Q: The target is a type II toxin-antitoxin system RelE/ParE family toxin from Betaproteobacteria.

Target sequence: MISTRLHPAARREIRRAFEWYLQEAGPRIAAGFLDDFEQTLALLKNHPEIGEPGGSNTRRLIFQRYPYTVVYRLKDEALEVVAIAHHSRQPEYWAGRL

Starting nanobody: EVQLLESGGGLVQPGGSLRLSCAASGFISEAYFMSWVRQAPGKGPEWVSGIIQLLDYTYYAASVKGRFTISRDNSKNTLYLQMNSLRAEDTAVYYCARITEQSLGNGFDPRGQGTLVTVSS

Modelled complex:
Amino acid sequence: MISTRLHPAARREIRRAFEWYLQEAGPRIAAGFLDDFEQTLALLKNHPEIGEPGGSNTRRLIFQRYPYTVVYRLKDEALEVVAIAHHSRQPEYWAGRL
Amino acid sequence: EVQLLESGGGLVQPGGSLRLSCAASGFISEAYFMSWVRQAPGKGPEWVSGIIQLLDYTYYAASVKGRFTISRDNSKNTLYLQMNSLRAEDTAVYYCARITEQSLGNGFDPRGQGTLVTVSS
Repeated sequence: MISTRLHPAARREIRRAFEWYLQEAGPRIAAGFLDDFEQTLALLKNHPEIGEPGGSNTRRLIFQRYPYTVVYRLKDEALEVVAIAHHSRQPEYWAGRL
Repeated sequence: EVQLLESGGGLVQPGGSLRLSCAASGFISEAYFMSWVRQAPGKGPEWVSGIIQLLDYTYYAASVKGRFTISRDNSKNTLYLQMNSLRAEDTAVYYCARITEQSLGNGFDPRGQGTLVTVSS
């Protein structure tokens, strides 16, 4: 089981998304978003190689139900989440976090 | 399946304090939304507080904000609720639970025995 770290900006992104769903769609939709995040992260912790390779030595794995993608890299035997990227964001907007 | 066991309830006077504990039988992911839910006699369940450790996120119902503090000790697999400035209306059975889309759809169906808090003169 690989250890996991969230970049502070990625933590802020998932918190803002959760709060947005809670306010705009209600607690059930917000909980569903969090379920999807947790399941996506759990899959990556067990299978860190499953994400699609991308630029700057990163990989990505899309959520199952919500329009978000986990952008991560494998470093020092740990999984570092670089971004929780809404699909409307510009490609590689997170590059400065590497 | 991880089981949750609540403890720390009791009889206290108004203005008093209690610390509730929720011991887990196994690993609880830091990404889980862990919560305290209370149910007063004859009333529906009320979502009191929650924590998502991985996100540094906490939630408090307006009725308890400023008086209650949720925390989690991962080394002990234990969730806590520190309750200060207790009032008669805080009297309830308190349950800990993981909040999910399914649990909210099922009306906050608690799974443990809970721990009784009675605030009375």

A: Every structure here is a prediction, and all statements about binding are inferred from those structures rather than measured.

Q: Numbering each chain sequentially, what does the binder mutation T100S in CDR3 do?

A: It is predicted to bind about as well as the start, which remains the running best. Threonine and serine both only graze target A31 and D35, so the methyl group seems dispensable.

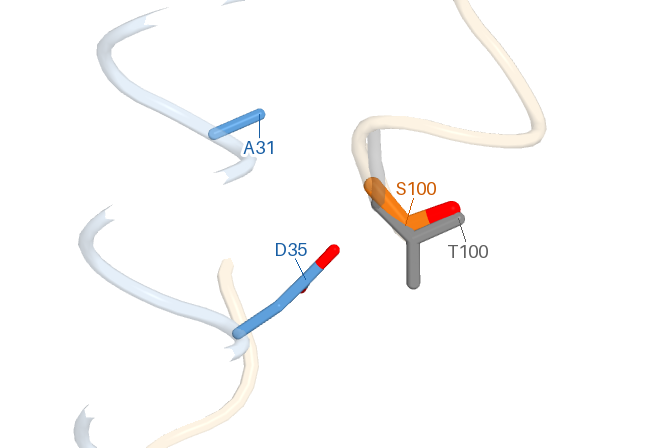
T100S near target A31 and D35, with the old side chain gray, the new one orange and target residues blue. Each close-up shows one of several predicted models, with close polar atoms joined by dashes; the text counts only contacts that most of the models share.

Q: What about A31I/E101Y?

A: This mutant is predicted to bind better and becomes the running best. In CDR1, isoleucine keeps alanine's contact with target E38 and adds F37. In CDR3, glutamate pairs with target R65 but sits near the like-charged D35; tyrosine gives up that salt bridge and lies against target R28, I29 and G32. Fuller packing and less repulsion may both help, though neither mutation is tested alone.

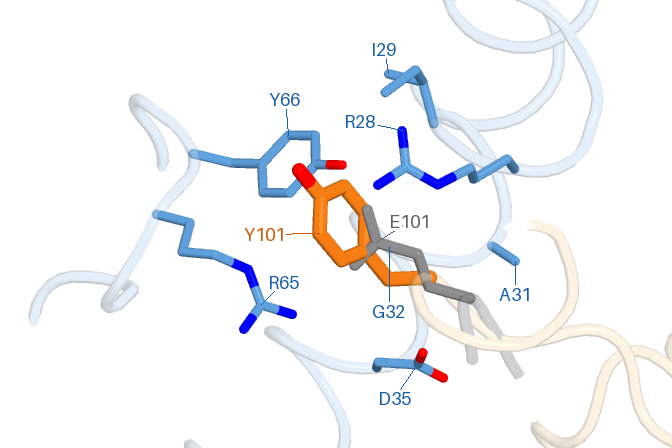
E101Y among target R28, I29, G32, D35 and R65.

Q: How does S29Y/L54D fare?

A: It is predicted to bind far worse and is dropped. Binder Y29 finds no steady partner, while D54 in CDR2 trades packing against target L6 for a salt bridge with R11. Neighboring binder L55 also loses target I14 and R15. A charge may suit this partly nonpolar patch poorly, but either mutation could be responsible.

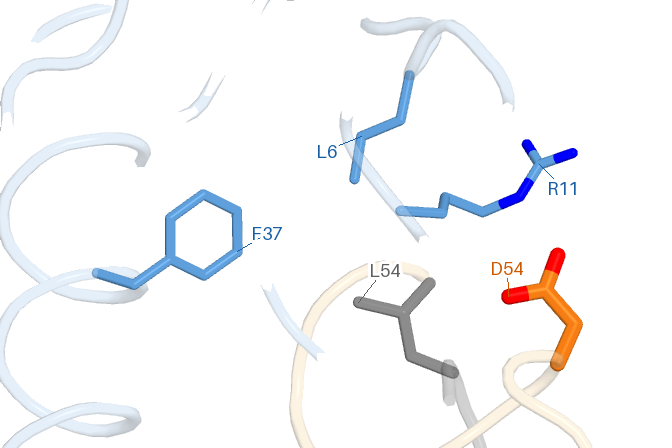
L54D beside target L6, R11 and F37.

Q: And Y101L?

A: Predicted binding is essentially unchanged, so tyrosine stays. Leucine retains the backbone hydrogen bond to target R28 and the packing against I29, suggesting that an aromatic ring is not essential here.

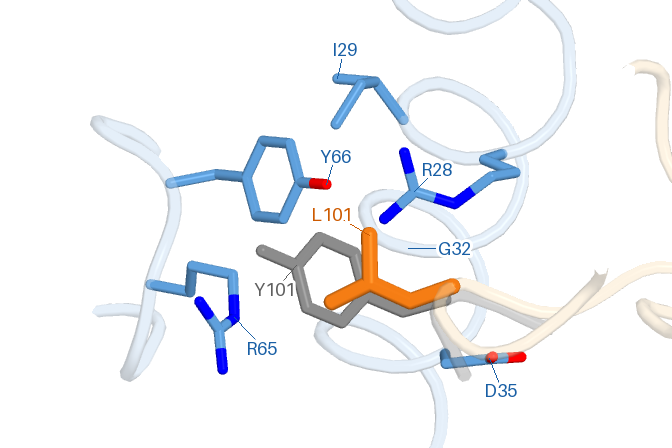
Y101L with target R28, I29, G32 and D35.

Q: What happens with I52F/R98H?

A: The pair is predicted to bind far worse and is discarded. In the running best, I52 rests against target F18 and L34, and binder R98 forms salt bridges with target D35 and E38. The mutant cannot be placed reliably, so its contacts are unknown. Crowding by phenylalanine and loss of arginine's charge are both plausible causes.

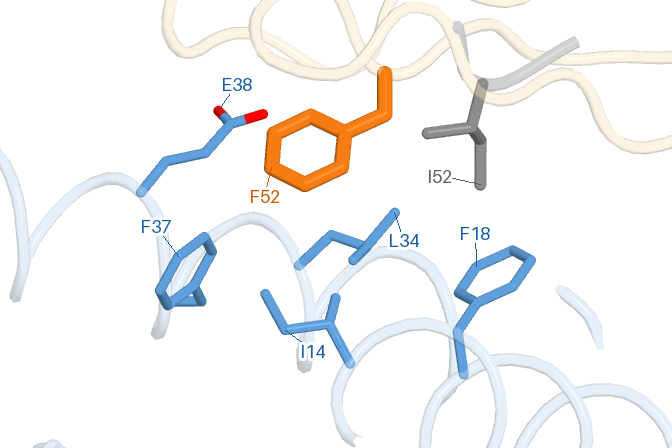
I52F with target I14, F18, L34 and F37.

Q: Does S29H change anything?

A: It is predicted to bind much the same, and serine stays. Histidine packs against target E38, which serine only brushes, while binder R98 loses its salt bridge to that glutamate.

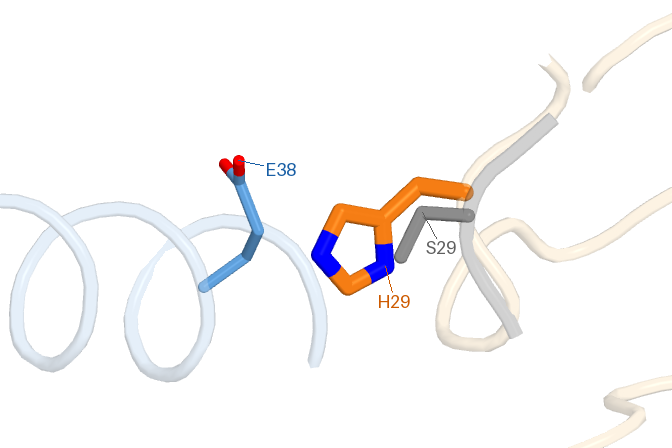
S29H next to target E38.

Q: What does Y101P do?

A: With proline the design is predicted to bind worse, so tyrosine is kept. The backbone hydrogen bonds to target R28 and D35 disappear, and the residue packs only against target A31. Proline has no amide hydrogen and restricts the loop, which may explain why it fares worse than leucine.

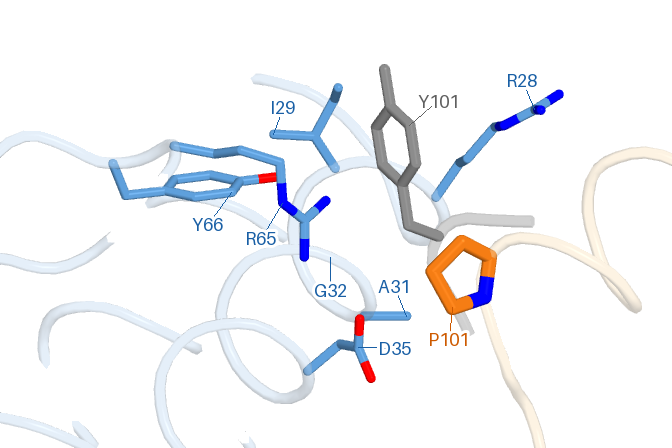
Y101P near target R28, A31 and D35.

Q: And D56G, in CDR2?

A: Predicted binding holds level, and aspartate stays. Glycine loses the backbone hydrogen bond to target R15. Binder Y59 meanwhile replaces Y57 against target F18 and E19, perhaps compensating.

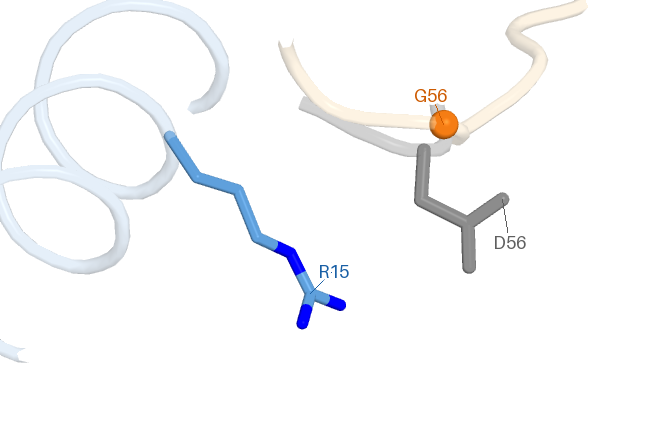
D56G beside target R15.

Q: How about I52V?

A: This one is predicted to bind better and is carried forward. Valine, one carbon smaller, still touches target F18 and L34, and binder F33 now reaches target L22. The smaller side chain may let its neighbors settle closer to the helical surface.

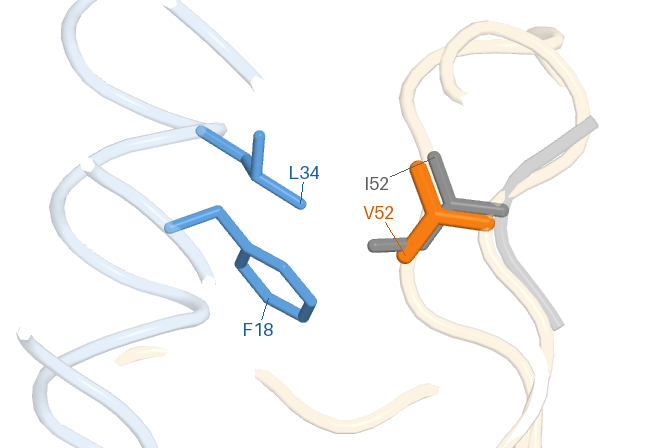
I52V against target F18 and L34.

Q: What comes of I99Y/T100I?

A: The mutant is predicted to bind far worse, and neither mutation is kept. Tyrosine at 99 holds target A31 but loses P27, and binder I100 merely skims target D35. Binder F33 also loses target L22 and P27, and binder R98 its bridge to target D35. Extra bulk in CDR3 may be displacing the surrounding residues.

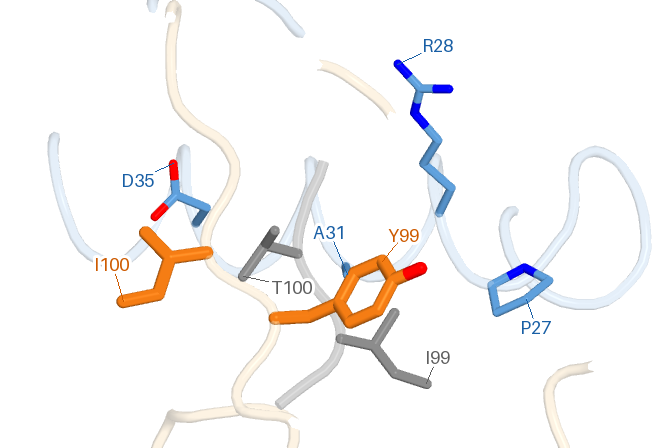
I99Y/T100I near target P27, R28, A31 and D35.

Q: And F33V/L54W?

A: It is predicted to bind worse, leaving the running best unchanged. Valine keeps target F18 and A31 but lacks phenylalanine's reach to L22 and P27. Tryptophan adds packing against target R11, I14 and F37. The lost ring at 33 may outweigh those gains, although tryptophan could carry its own cost.

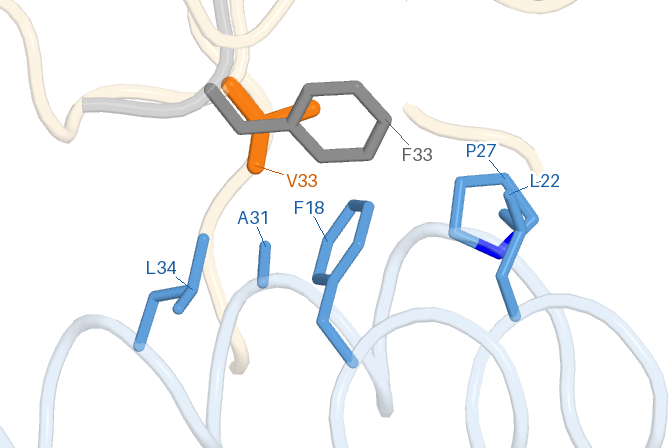
F33V facing target F18, L22, P27 and A31.

Q: What about S29L?

A: Leucine here is predicted to bind far worse, so serine remains. In the current running best, serine hydrogen-bonds to target E38. Leucine's side chain cannot, and binder R98 loses its bridge to that glutamate too. A polar residue may be preferred, but histidine loses the same bridge without penalty, so the contacts do not fully explain the size of the drop.

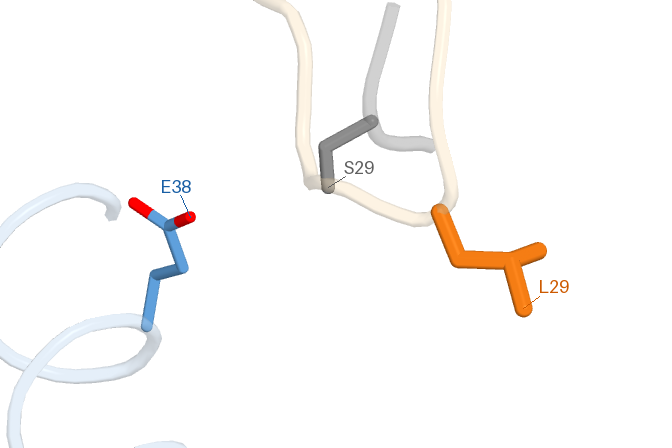
S29L near target E38.

Q: How does Y57S turn out?

A: It is predicted to bind better and becomes the running best. Serine gives up tyrosine's contacts with target F18, E19 and L22, but binder Y59 gains packing against target F18 and E19 and a hydrogen bond to the latter. The two tyrosines may compete for one surface. A similar handover accompanies D56G without benefit, however, so this explanation is partial.

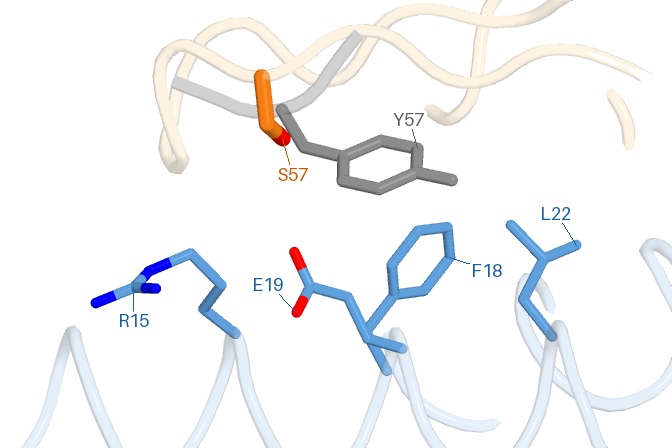
Y57S with target R15, F18, E19 and L22.

Q: What is the effect of L55H/Y59F?

A: Together they are predicted to bind far worse and are set aside. Histidine keeps target R15 but loses leucine's nonpolar partners, target I14 and F18. Phenylalanine preserves the packing at 59 but lacks the hydroxyl that bonds to target E19. Either loss could matter.

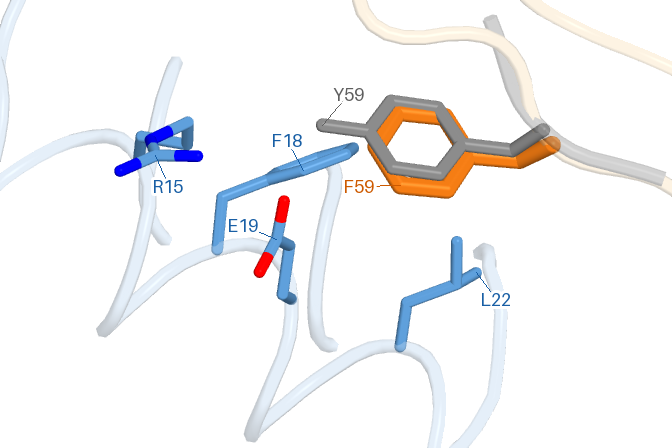
Y59F beside target F18, E19 and L22.

Q: And V52M?

A: Methionine is predicted to bind worse than valine, which stays. It touches target L34 but loses F18, and binder Y32, F33 and L55 shed contacts as well. Alongside the isoleucine and phenylalanine results, this suggests that space here is limited.

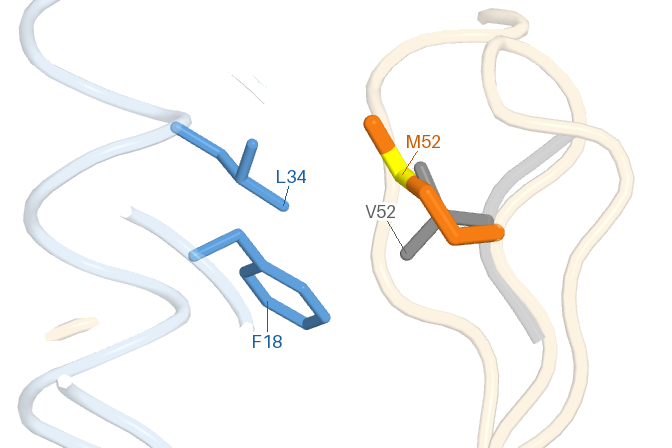
V52M with target F18 and L34.

Q: What does Y32S/T100S do?

A: No real change in binding is predicted, and the running best stands. Binder S32 loses tyrosine's packing against target E38, apparently at little cost, while position 100 stays at the fringe of the interface.

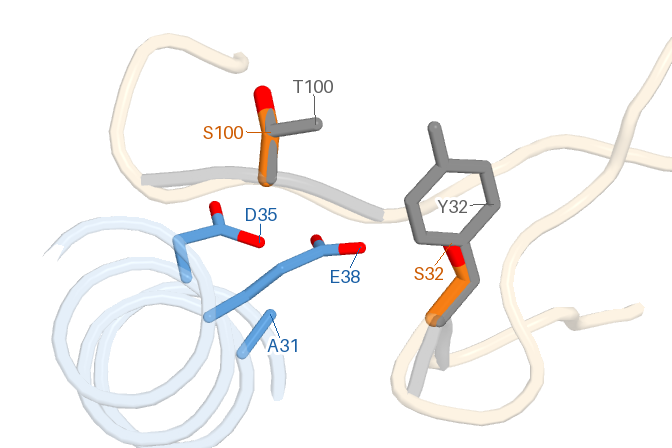
Y32S/T100S near target A31, D35 and E38.

Q: Which design is best overall?

A: The one carrying A31I/I52V/Y57S/E101Y. It is predicted to bind far better than the start, with a confidently modelled interface.

Its sequence: EVQLLESGGGLVQPGGSLRLSCAASGFISEIYFMSWVRQAPGKGPEWVSGIVQLLDSTYYAASVKGRFTISRDNSKNTLYLQMNSLRAEDTAVYYCARITYQSLGNGFDPRGQGTLVTVSS

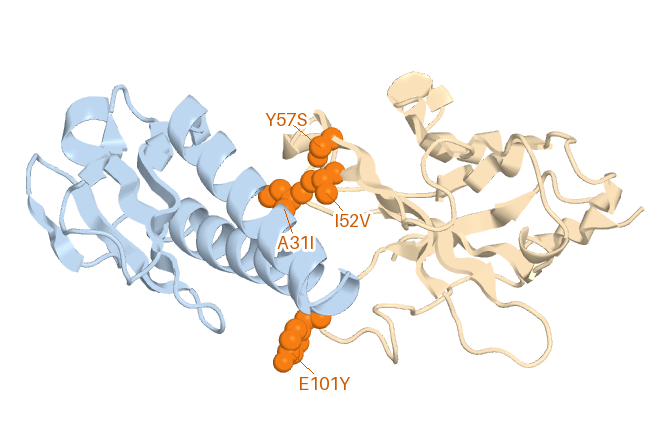
The whole final complex, with the target pale blue, the binder pale orange and the side chains changed by A31I/I52V/Y57S/E101Y as orange spheres.

Q: What does this target want from a binder?

A: The predictions favor closely fitted nonpolar side chains over the helical surface around target I14, F18, L22, P27 and L34. On the binder, that means an aromatic F33, a compact V52 and aliphatic L55 and I99, supported by I31, L54 and framework W47. A small residue at binder 57 appears to leave Y59 room to pack and to hydrogen-bond with target E19.

Around acidic target D35 and E38, they favor a positive R98 and a polar S29 on the binder, plus tyrosine or leucine at 101 with its backbone free to hydrogen-bond. Binder positions 32 and 100 tolerate serine.

They disfavor a longer side chain at binder 52, leucine at 29 and proline at 101. Shrinking 33, adding charge at 54, placing histidine at 55 or 98, and enlarging 99 and 100 also look unfavorable, though that evidence comes only from paired mutations.